Target, a glyoxylase I family protein from Amycolatopsis: MPRSAPTGVGKKDGHKNMSKLRSVHHLALTVTDVDRSVPWYARVLELEESARRDDPETGLRKVVLRSPGDEFAVMLVQHAEQARRSFDERRTGLDHVAFKVSSHADLAEWERRLTEYGVTYTPASSSRTLPGAAVIVFRDPDGIQLEVWADPEP

Starting design, a 74-residue minibinder: SEEDDPVIRILPGTPLRYALALVDDDYEERLRRSSGLSAEEARRTAARLRRRVDEAWRRLVRSGEDSVTVRLRR

Predicted starting complex, target first:
């Protein structure tokens, strides 16, 4: 929408041509065994296997799991030659991943799902940093810290 | 050997962008480090492989089959 005449002012710094980041396209998580983690993520988080890559020479394996509505994807990556250390959020890198749901009612549904699949979790509790928000905390098969997060109700 | 080439498998309903993510910058960077390719040569190789994935994806959409497989020949 043209709000002003093109005079060259809009080209002064070039910053008007820069796109903005819009969302997370995907997360890539290193896991020890995609044969274990893929069905876990698909079943527990209701993600759907979309595509995968196998490199027999190097042993690299990647599996893309898409979210409902294709809002994001989780790519699980298995390396043949990697440090096989357990996840530790105190180590520089990833601390946790939080997945957003639309309402606090959705959290109760997620608690039932986690219980049904035998996943140990910290029950939904108020966020100390955002009043009215609530979060469920649990871990994937490699101990990666995951959350289901609901913002404060309107 | 050809049997050791990387393989991509794409399932129905996959957005093209997720299939293309499997021919990622990591592959391009590996080609540069291991093969001595210039940045331009590596870019052209990756672009060719992405086109092959794109073409396979389109075949899957048209055919309605259970999957399509693409071998990533270097």
């Amino acid at each position: 929408m043209p709000r002003s005449a093109p005079t060259g002012v809009g080209k002064k710094d070039g910053h008007k041509n820069m796109s903005k980041l819009r969302s997370v396209h995907h997360l890539a998580l290193t896991v020890t065994d995609v044969d274990r983690s893929v069905p876990w993520y698909a079943r527990v988080l209701e993600l759907e296997e979309s595509a995968r890559r196998d490199d027999p020479e190097t042993g690299l394996r990647k599996v893309v799991l898409r979210s409902p509505g294709d809002e994001f994807a989780v790519m699980l990556v298995q390396h043949a030659e990697q440090a096989r250390r357990s996840f530790d959020e105190r180590r520089t890198g990833l601390d946790h991943v939080a997945f957003k749901v639309s309402s606090h009612a959705d959290l109760a549904e997620w608690e039932r799902r986690l219980t049904e699949y035998g996943v140990t979790y910290t029950p939904a509790s108020s966020s100390r940093t955002l009043p009215g928000a609530a979060v469920i905390v649990f871990r994937d098969p490699d101990g990666i810290q995951l959350e289901v997060w609901a913002d404060p109700e309107p | 050997s050809e049997e050791d080439d990387p393989v991509i498998r794409i399932l129905p309903g996959t957005p093209l962008r997720y299939a293309l993510a499997l021919v990622d910058d990591d592959y391009e960077e590996r080609l540069r480090r291991s093969s001595g390719l210039s940045a331009e040569e590596a870019r052209r190789t990756a672009a060719r492989l992405r086109r092959r994935v794109d073409e396979a994806w389109r075949r899957l959409v048209r055919s309605g089959e259970d999957s399509v497989t693409v071998r990533l020949r270097r």

The site is a set of target strands and their adjoining loops. The binder's first strand pairs with one of them through backbone hydrogen bonds from V7, R9 and L11 to target D54, R52 and S50. Its first helix lies across target A51, V64 and A73, a nonpolar patch bordered by H25, R53, K62, R66 and D70. All structures described here, and all gains, losses and neutral effects, are computed rather than measured.

Trial 1 makes the substitution R17->Y, which is predicted to be damaging. The tyrosine still rests against target H25, but hydrogen-bonds to the side chain of target D70 instead of its backbone. Nearby, binder P15 loses contact with D70, and binder Y18 loses its hydrogen bonds to target F72 and A73, suggesting that the new ring unsettles its neighbors. The starting sequence remains the working design.

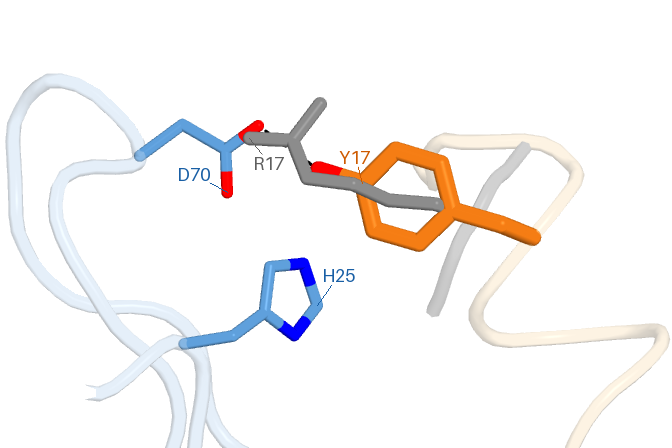
R17->Y beside target H25 and D70, with the old side chain in gray, the new one in orange and target residues in blue. Dashes in these pictures mark polar contacts in a single prediction; the description keeps to bonds found in a majority of the models.

Trial 2 combines Y18->L with L49->R and gives a better predicted binder. L18 keeps the contacts with target V64, R66 and A73 while giving up H25, F72 and the tyrosine's hydrogen bonds, and binder R17 gains a salt bridge to target D70. R49, in the second helix, brings a like charge near target R53, which is no obvious benefit. A nonpolar residue may suit position 18, but the two effects are not separated. Both substitutions enter the working design.

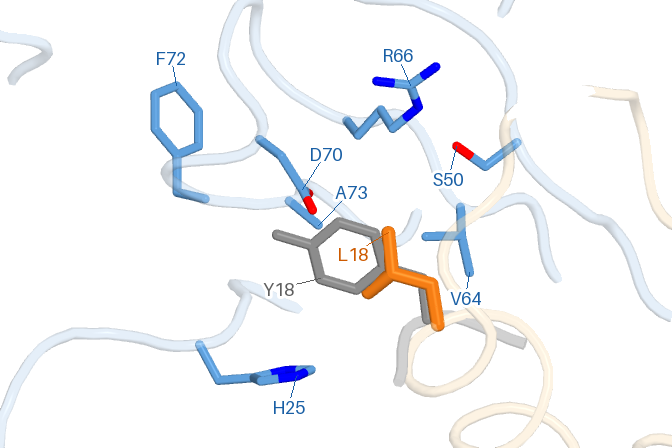
Y18->L among target H25, V64, R66, F72 and A73.

In trial 3, V7->A with L22->V is strongly disfavored by the calculation. A7 preserves the backbone bond to target D54. In the helix, V22 still meets target R53 and V64 but no longer covers A51, R52 and K62 as leucine does. A shorter side chain that also suits helices less well is a plausible cause, although A7 may contribute. Neither is kept.

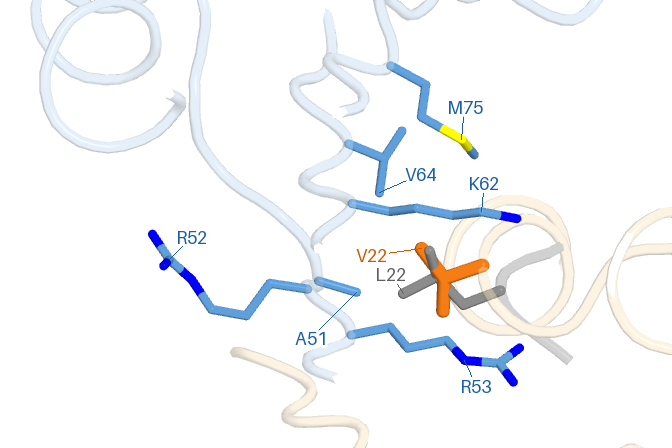
L22->V with target A51, R52, R53, K62 and V64.

Trial 4 introduces L18->E and V23->T, and the variant is expected to be a much weaker binder. E18 forms a salt bridge with target R66 in place of leucine's packing against V64, R66 and A73, and binder R17 loses its bonds to target D70. Position 23 only grazes target R53 either way. The new ion pair probably cannot repay the cost of putting a carboxylate on a nonpolar patch. The working design is unchanged.

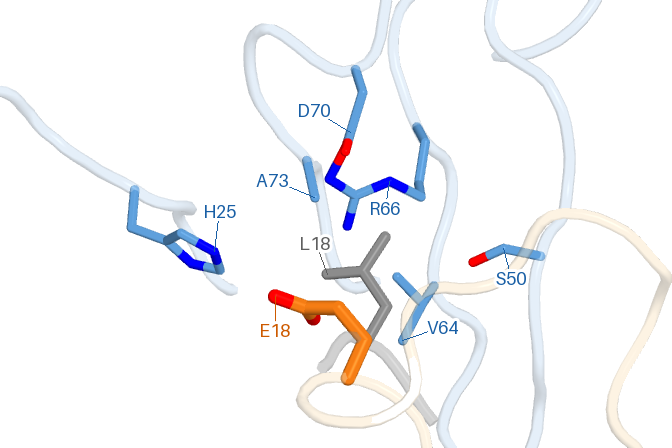
L18->E near target V64, R66, D70 and A73.

The substitutions of trial 5, D4->W and R9->T, are predicted to be tolerated, with no clear gain. W4, in the N-terminal loop, lies against target P56 and E57, which aspartate scarcely reaches. T9 retains the bond to target R52, a main-chain interaction that does not require arginine. The pair is not adopted.

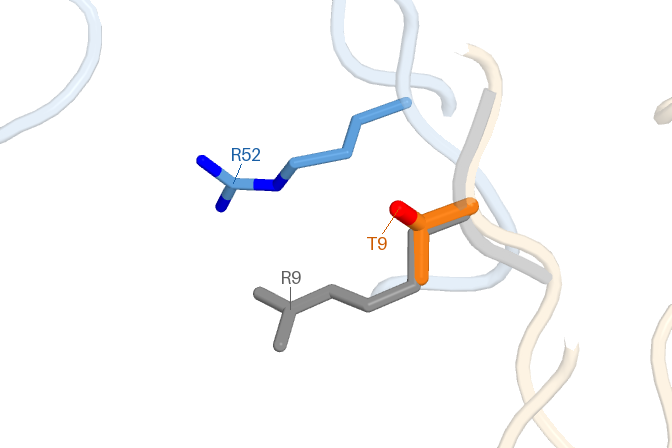
R9->T opposite target R52.

Trial 6, L11->I, yields a poorer predicted binder and is set aside. Both isomers contact target E49 and S50 and pair with the S50 backbone. The contacts therefore do not explain the difference, which may lie in the finer fit of a side chain that branches closer to the main chain.

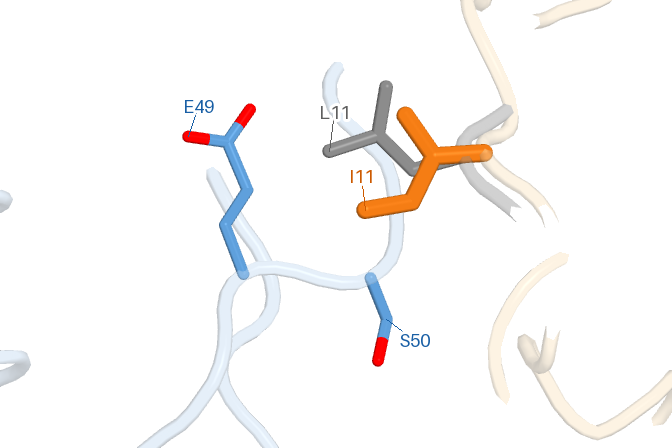
L11->I beside target E49 and S50.

Trial 7 pairs I8->V with L18->F and is favored by the calculation. V8 rests on target R53 as isoleucine does. F18 keeps leucine's contacts with target V64, R66 and A73 and extends to H25, D70 and F72. Binder I10 now meets target A51 and binder T14 regains a hydrogen bond to target S50, although some contacts go, including the salt bridge from binder R17 to D70. The ring's wider coverage is a likely contributor, but it is not tested alone. Both substitutions are carried forward.

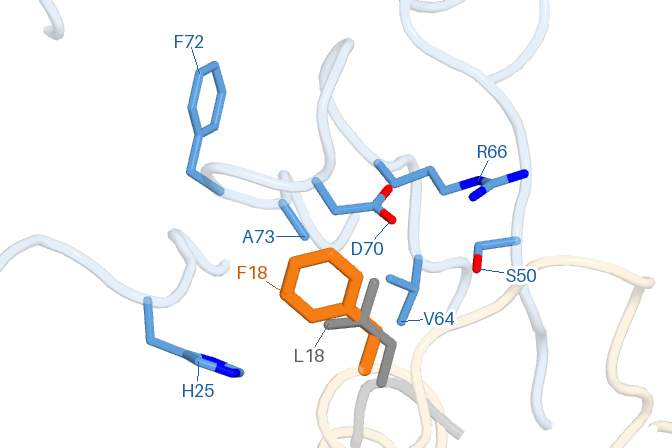
L18->F among target H25, V64, R66, D70, F72 and A73.

In trial 8, P6->V and I10->V are predicted to be very harmful. In the working design, P6 sits against target D55 and I10 against target A51, toward opposite ends of the paired strand. The variant cannot be placed reliably on the target, so its contacts are unknown. Losing proline's rigidity or isoleucine's bulk could be responsible, and both original residues stay.

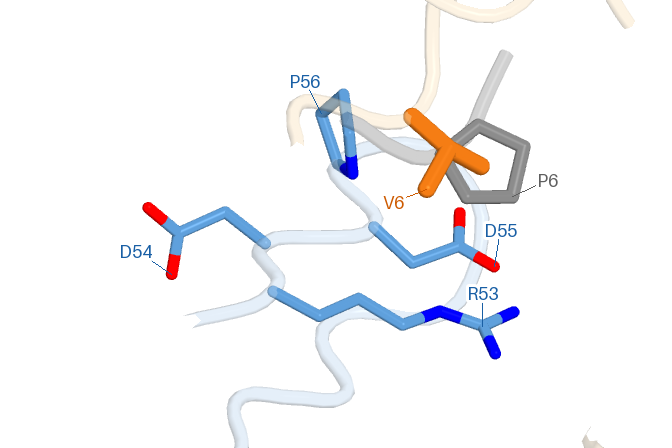
P6->V near target R53, D54, D55 and P56.

Trial 9 makes F18->Y and L22->F, producing a far poorer predicted binder. Y18 hydrogen-bonds to target D70 but loses H25 and F72. F22 lies against the same target residues as leucine, yet in the binder's strand I10 loses its packing with target A51, and L11 with target S50. The added bulk may prevent helix and strand from seating together. The pair is discarded.

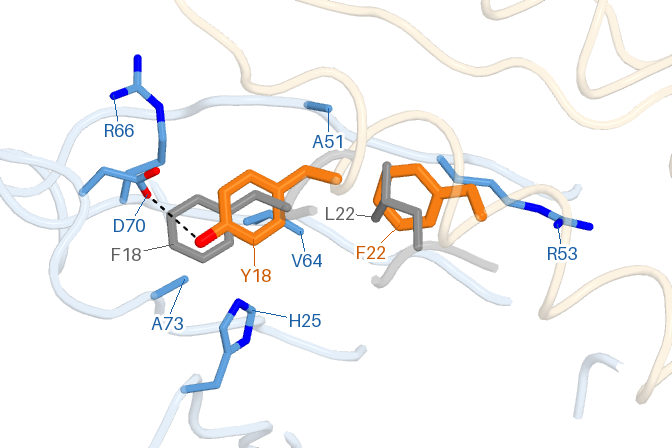
L22->F and F18->Y with target H25, A51, R53, V64, R66, D70 and A73.

With I10->G and L11->Q, the trial 10 variant is expected to be a much weaker binder and is dropped. The original side chains cover target A51, E49 and S50, and no dependable model of the new complex emerges. Glycine removes a side chain and generally destabilizes strands, while glutamine makes a nonpolar position polar, so either could undermine the pairing.

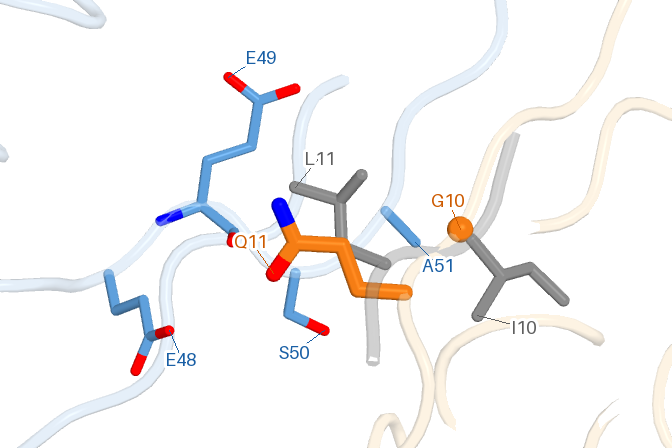
L11->Q and I10->G along target E48, E49, S50 and A51.

Trial 11 joins F18->Y to R74->E and is disfavored by the calculation. Y18 exchanges packing against target D70 and F72 for hydrogen bonds to their backbones. Reversing the charge at the binder's C terminus removes a salt bridge to target E57. Binder D26 also loses its bridge to target R53, and binder D24 replaces D25 as a partner of target K62. Either substitution could account for the decline, and neither is retained.

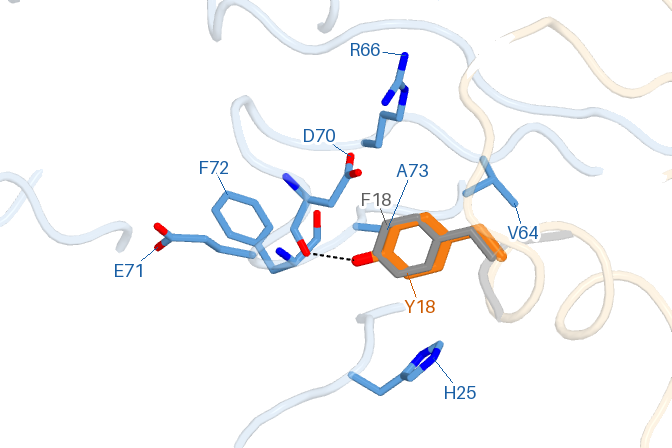
F18->Y among target H25, V64, R66, D70, F72 and A73.

In trial 12, P6->A with I10->D is predicted to be severely damaging. The substitutions replace the residues that lie against target D55 and A51, and the variant's position on the target is uncertain. Aspartate is a poor strand former and an unlikely partner for an alanine methyl group, but the loss of proline may matter too. The working design stands.

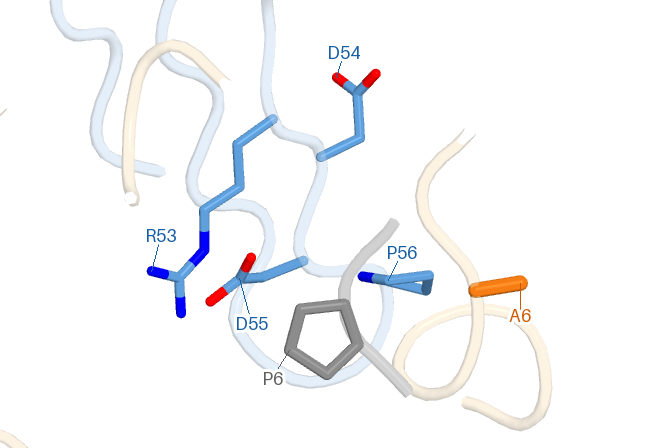
P6->A, with the variant laid onto the working design's pose, near target R53, D54, D55 and P56.

Trial 13 tests V7->Q, which gives a poorer predicted binder. The backbone hydrogen bond to target D54 persists, so the contacts offer no explanation. Valine's preference for strand geometry may help hold this segment in shape, and V7 stays.

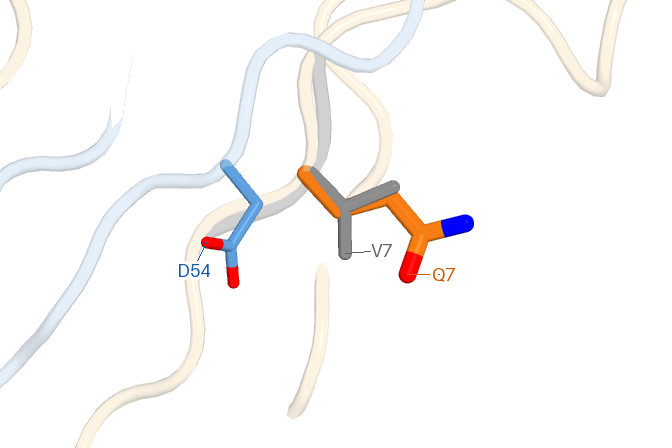
V7->Q opposite target D54.

Trial 14 tests R30->L, which is predicted to be advantageous. Neither residue at this first-helix position makes a lasting contact with the target, so the cause is probably indirect. R30 lies near target R53 in some earlier models, and removing its charge may ease repulsion, or leucine may improve the binder's own packing. L30 joins the working design.

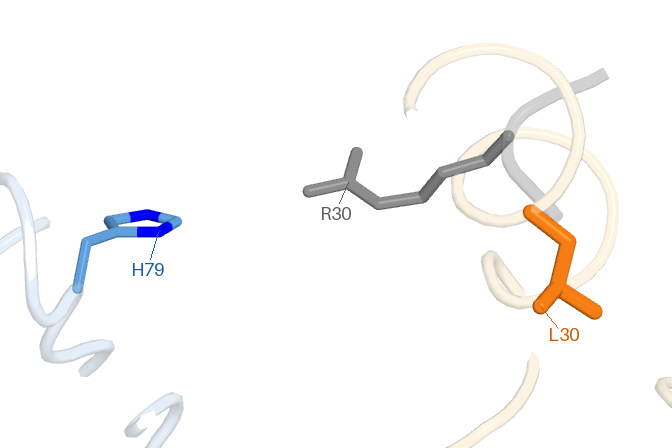
R30->L, shown with target H79.

In trial 15, R17->E and E29->I are together predicted to be harmful. E17 still touches target H25 but lacks arginine's hydrogen bonds to H25 and the D70 backbone, and it puts a negative charge in the vicinity of that aspartate. Farther along the helix, I29 gives up a salt bridge to target K62 and only brushes L60 and K62. Neither substitution is carried forward.

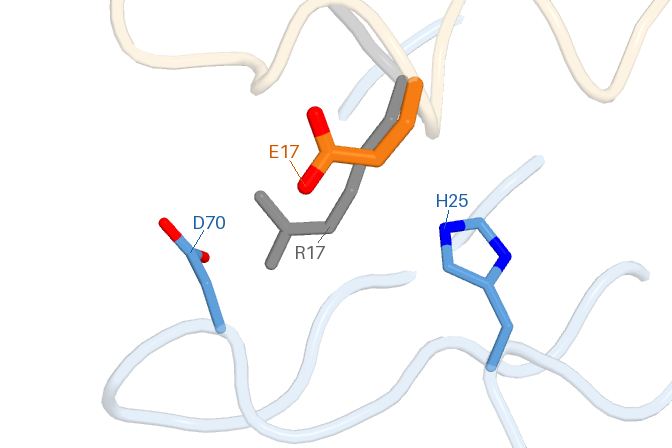
R17->E beside target H25 and D70.

Trial 16 makes R17->G and E29->Q, which are predicted to be harmless but no improvement. G17 hardly reaches target H25, and Q29 loses the bridge to target K62. Meanwhile, binder D24 gains a hydrogen bond to target H26, and the backbone of binder L22 gains one to K62. The bonds made by R17 and E29 thus appear dispensable or replaceable, so the preceding decline may owe more to the residues introduced than to those removed. The working design is left as it is.

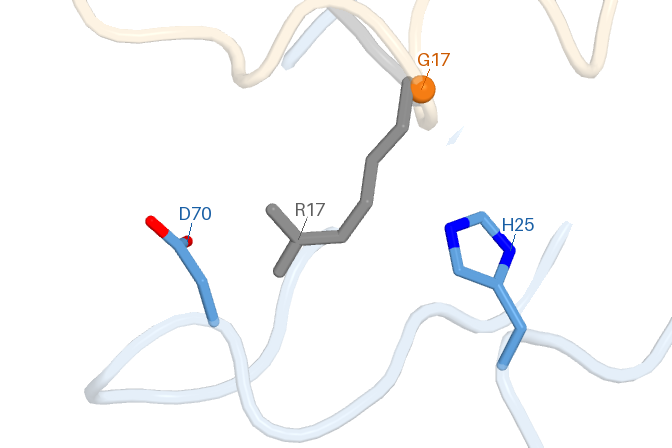
R17->G beside target H25 and D70.

The best design is that of trial 14, a far better predicted binder than the start, with a confidently modelled interface. Its net substitutions are I8->V, Y18->F, R30->L and L49->R.

Final design: SEEDDPVVRILPGTPLRFALALVDDDYEELLRRSSGLSAEEARRTAARRRRRVDEAWRRLVRSGEDSVTVRLRR

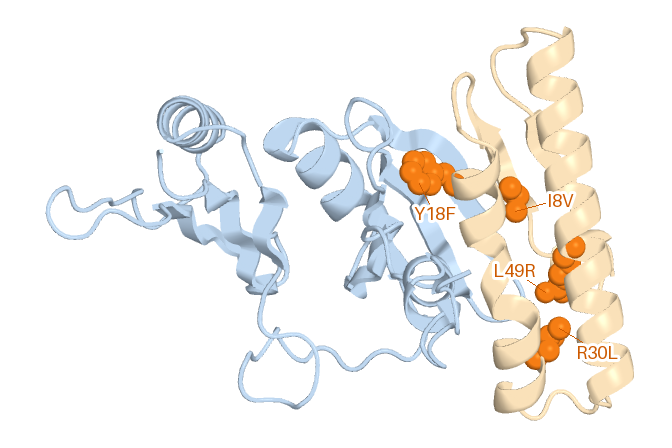
The final complex, with the target in pale blue, the binder in pale orange and side chains that differ from the start as orange spheres.

For this target, the predictions favor a binder that pairs a strand with target S50 to D54 and covers the neighboring nonpolar patch with a helix. In the binder's strand, they prefer valine to glutamine at position 7 and leucine to isoleucine at 11, while valine at 8 and threonine at 9 are accommodated. P6 and I10 are best retained, since every variant that changes I10, along with P6 or L11, fares much worse.

On the helix, binder positions 18 and 22 make the broadest contacts. The favored combination is phenylalanine at 18, spanning target H25, V64, R66, D70, F72 and A73, and leucine at 22, over target A51, R53 and V64. Glutamate or tyrosine at 18 and valine or phenylalanine at 22 look worth avoiding, although all of that evidence comes from paired substitutions.

Around this core, binder D25, D26 and E29 complement target K62 and R53, and binder R74 meets target E57, though not every salt bridge appears necessary. The calculations prefer leucine to arginine at binder position 30, and disfavor tyrosine and possibly glutamate at 17. Overall, they favor an intact strand and well-fitted nonpolar side chains over new polar bonds gained at the expense of that packing.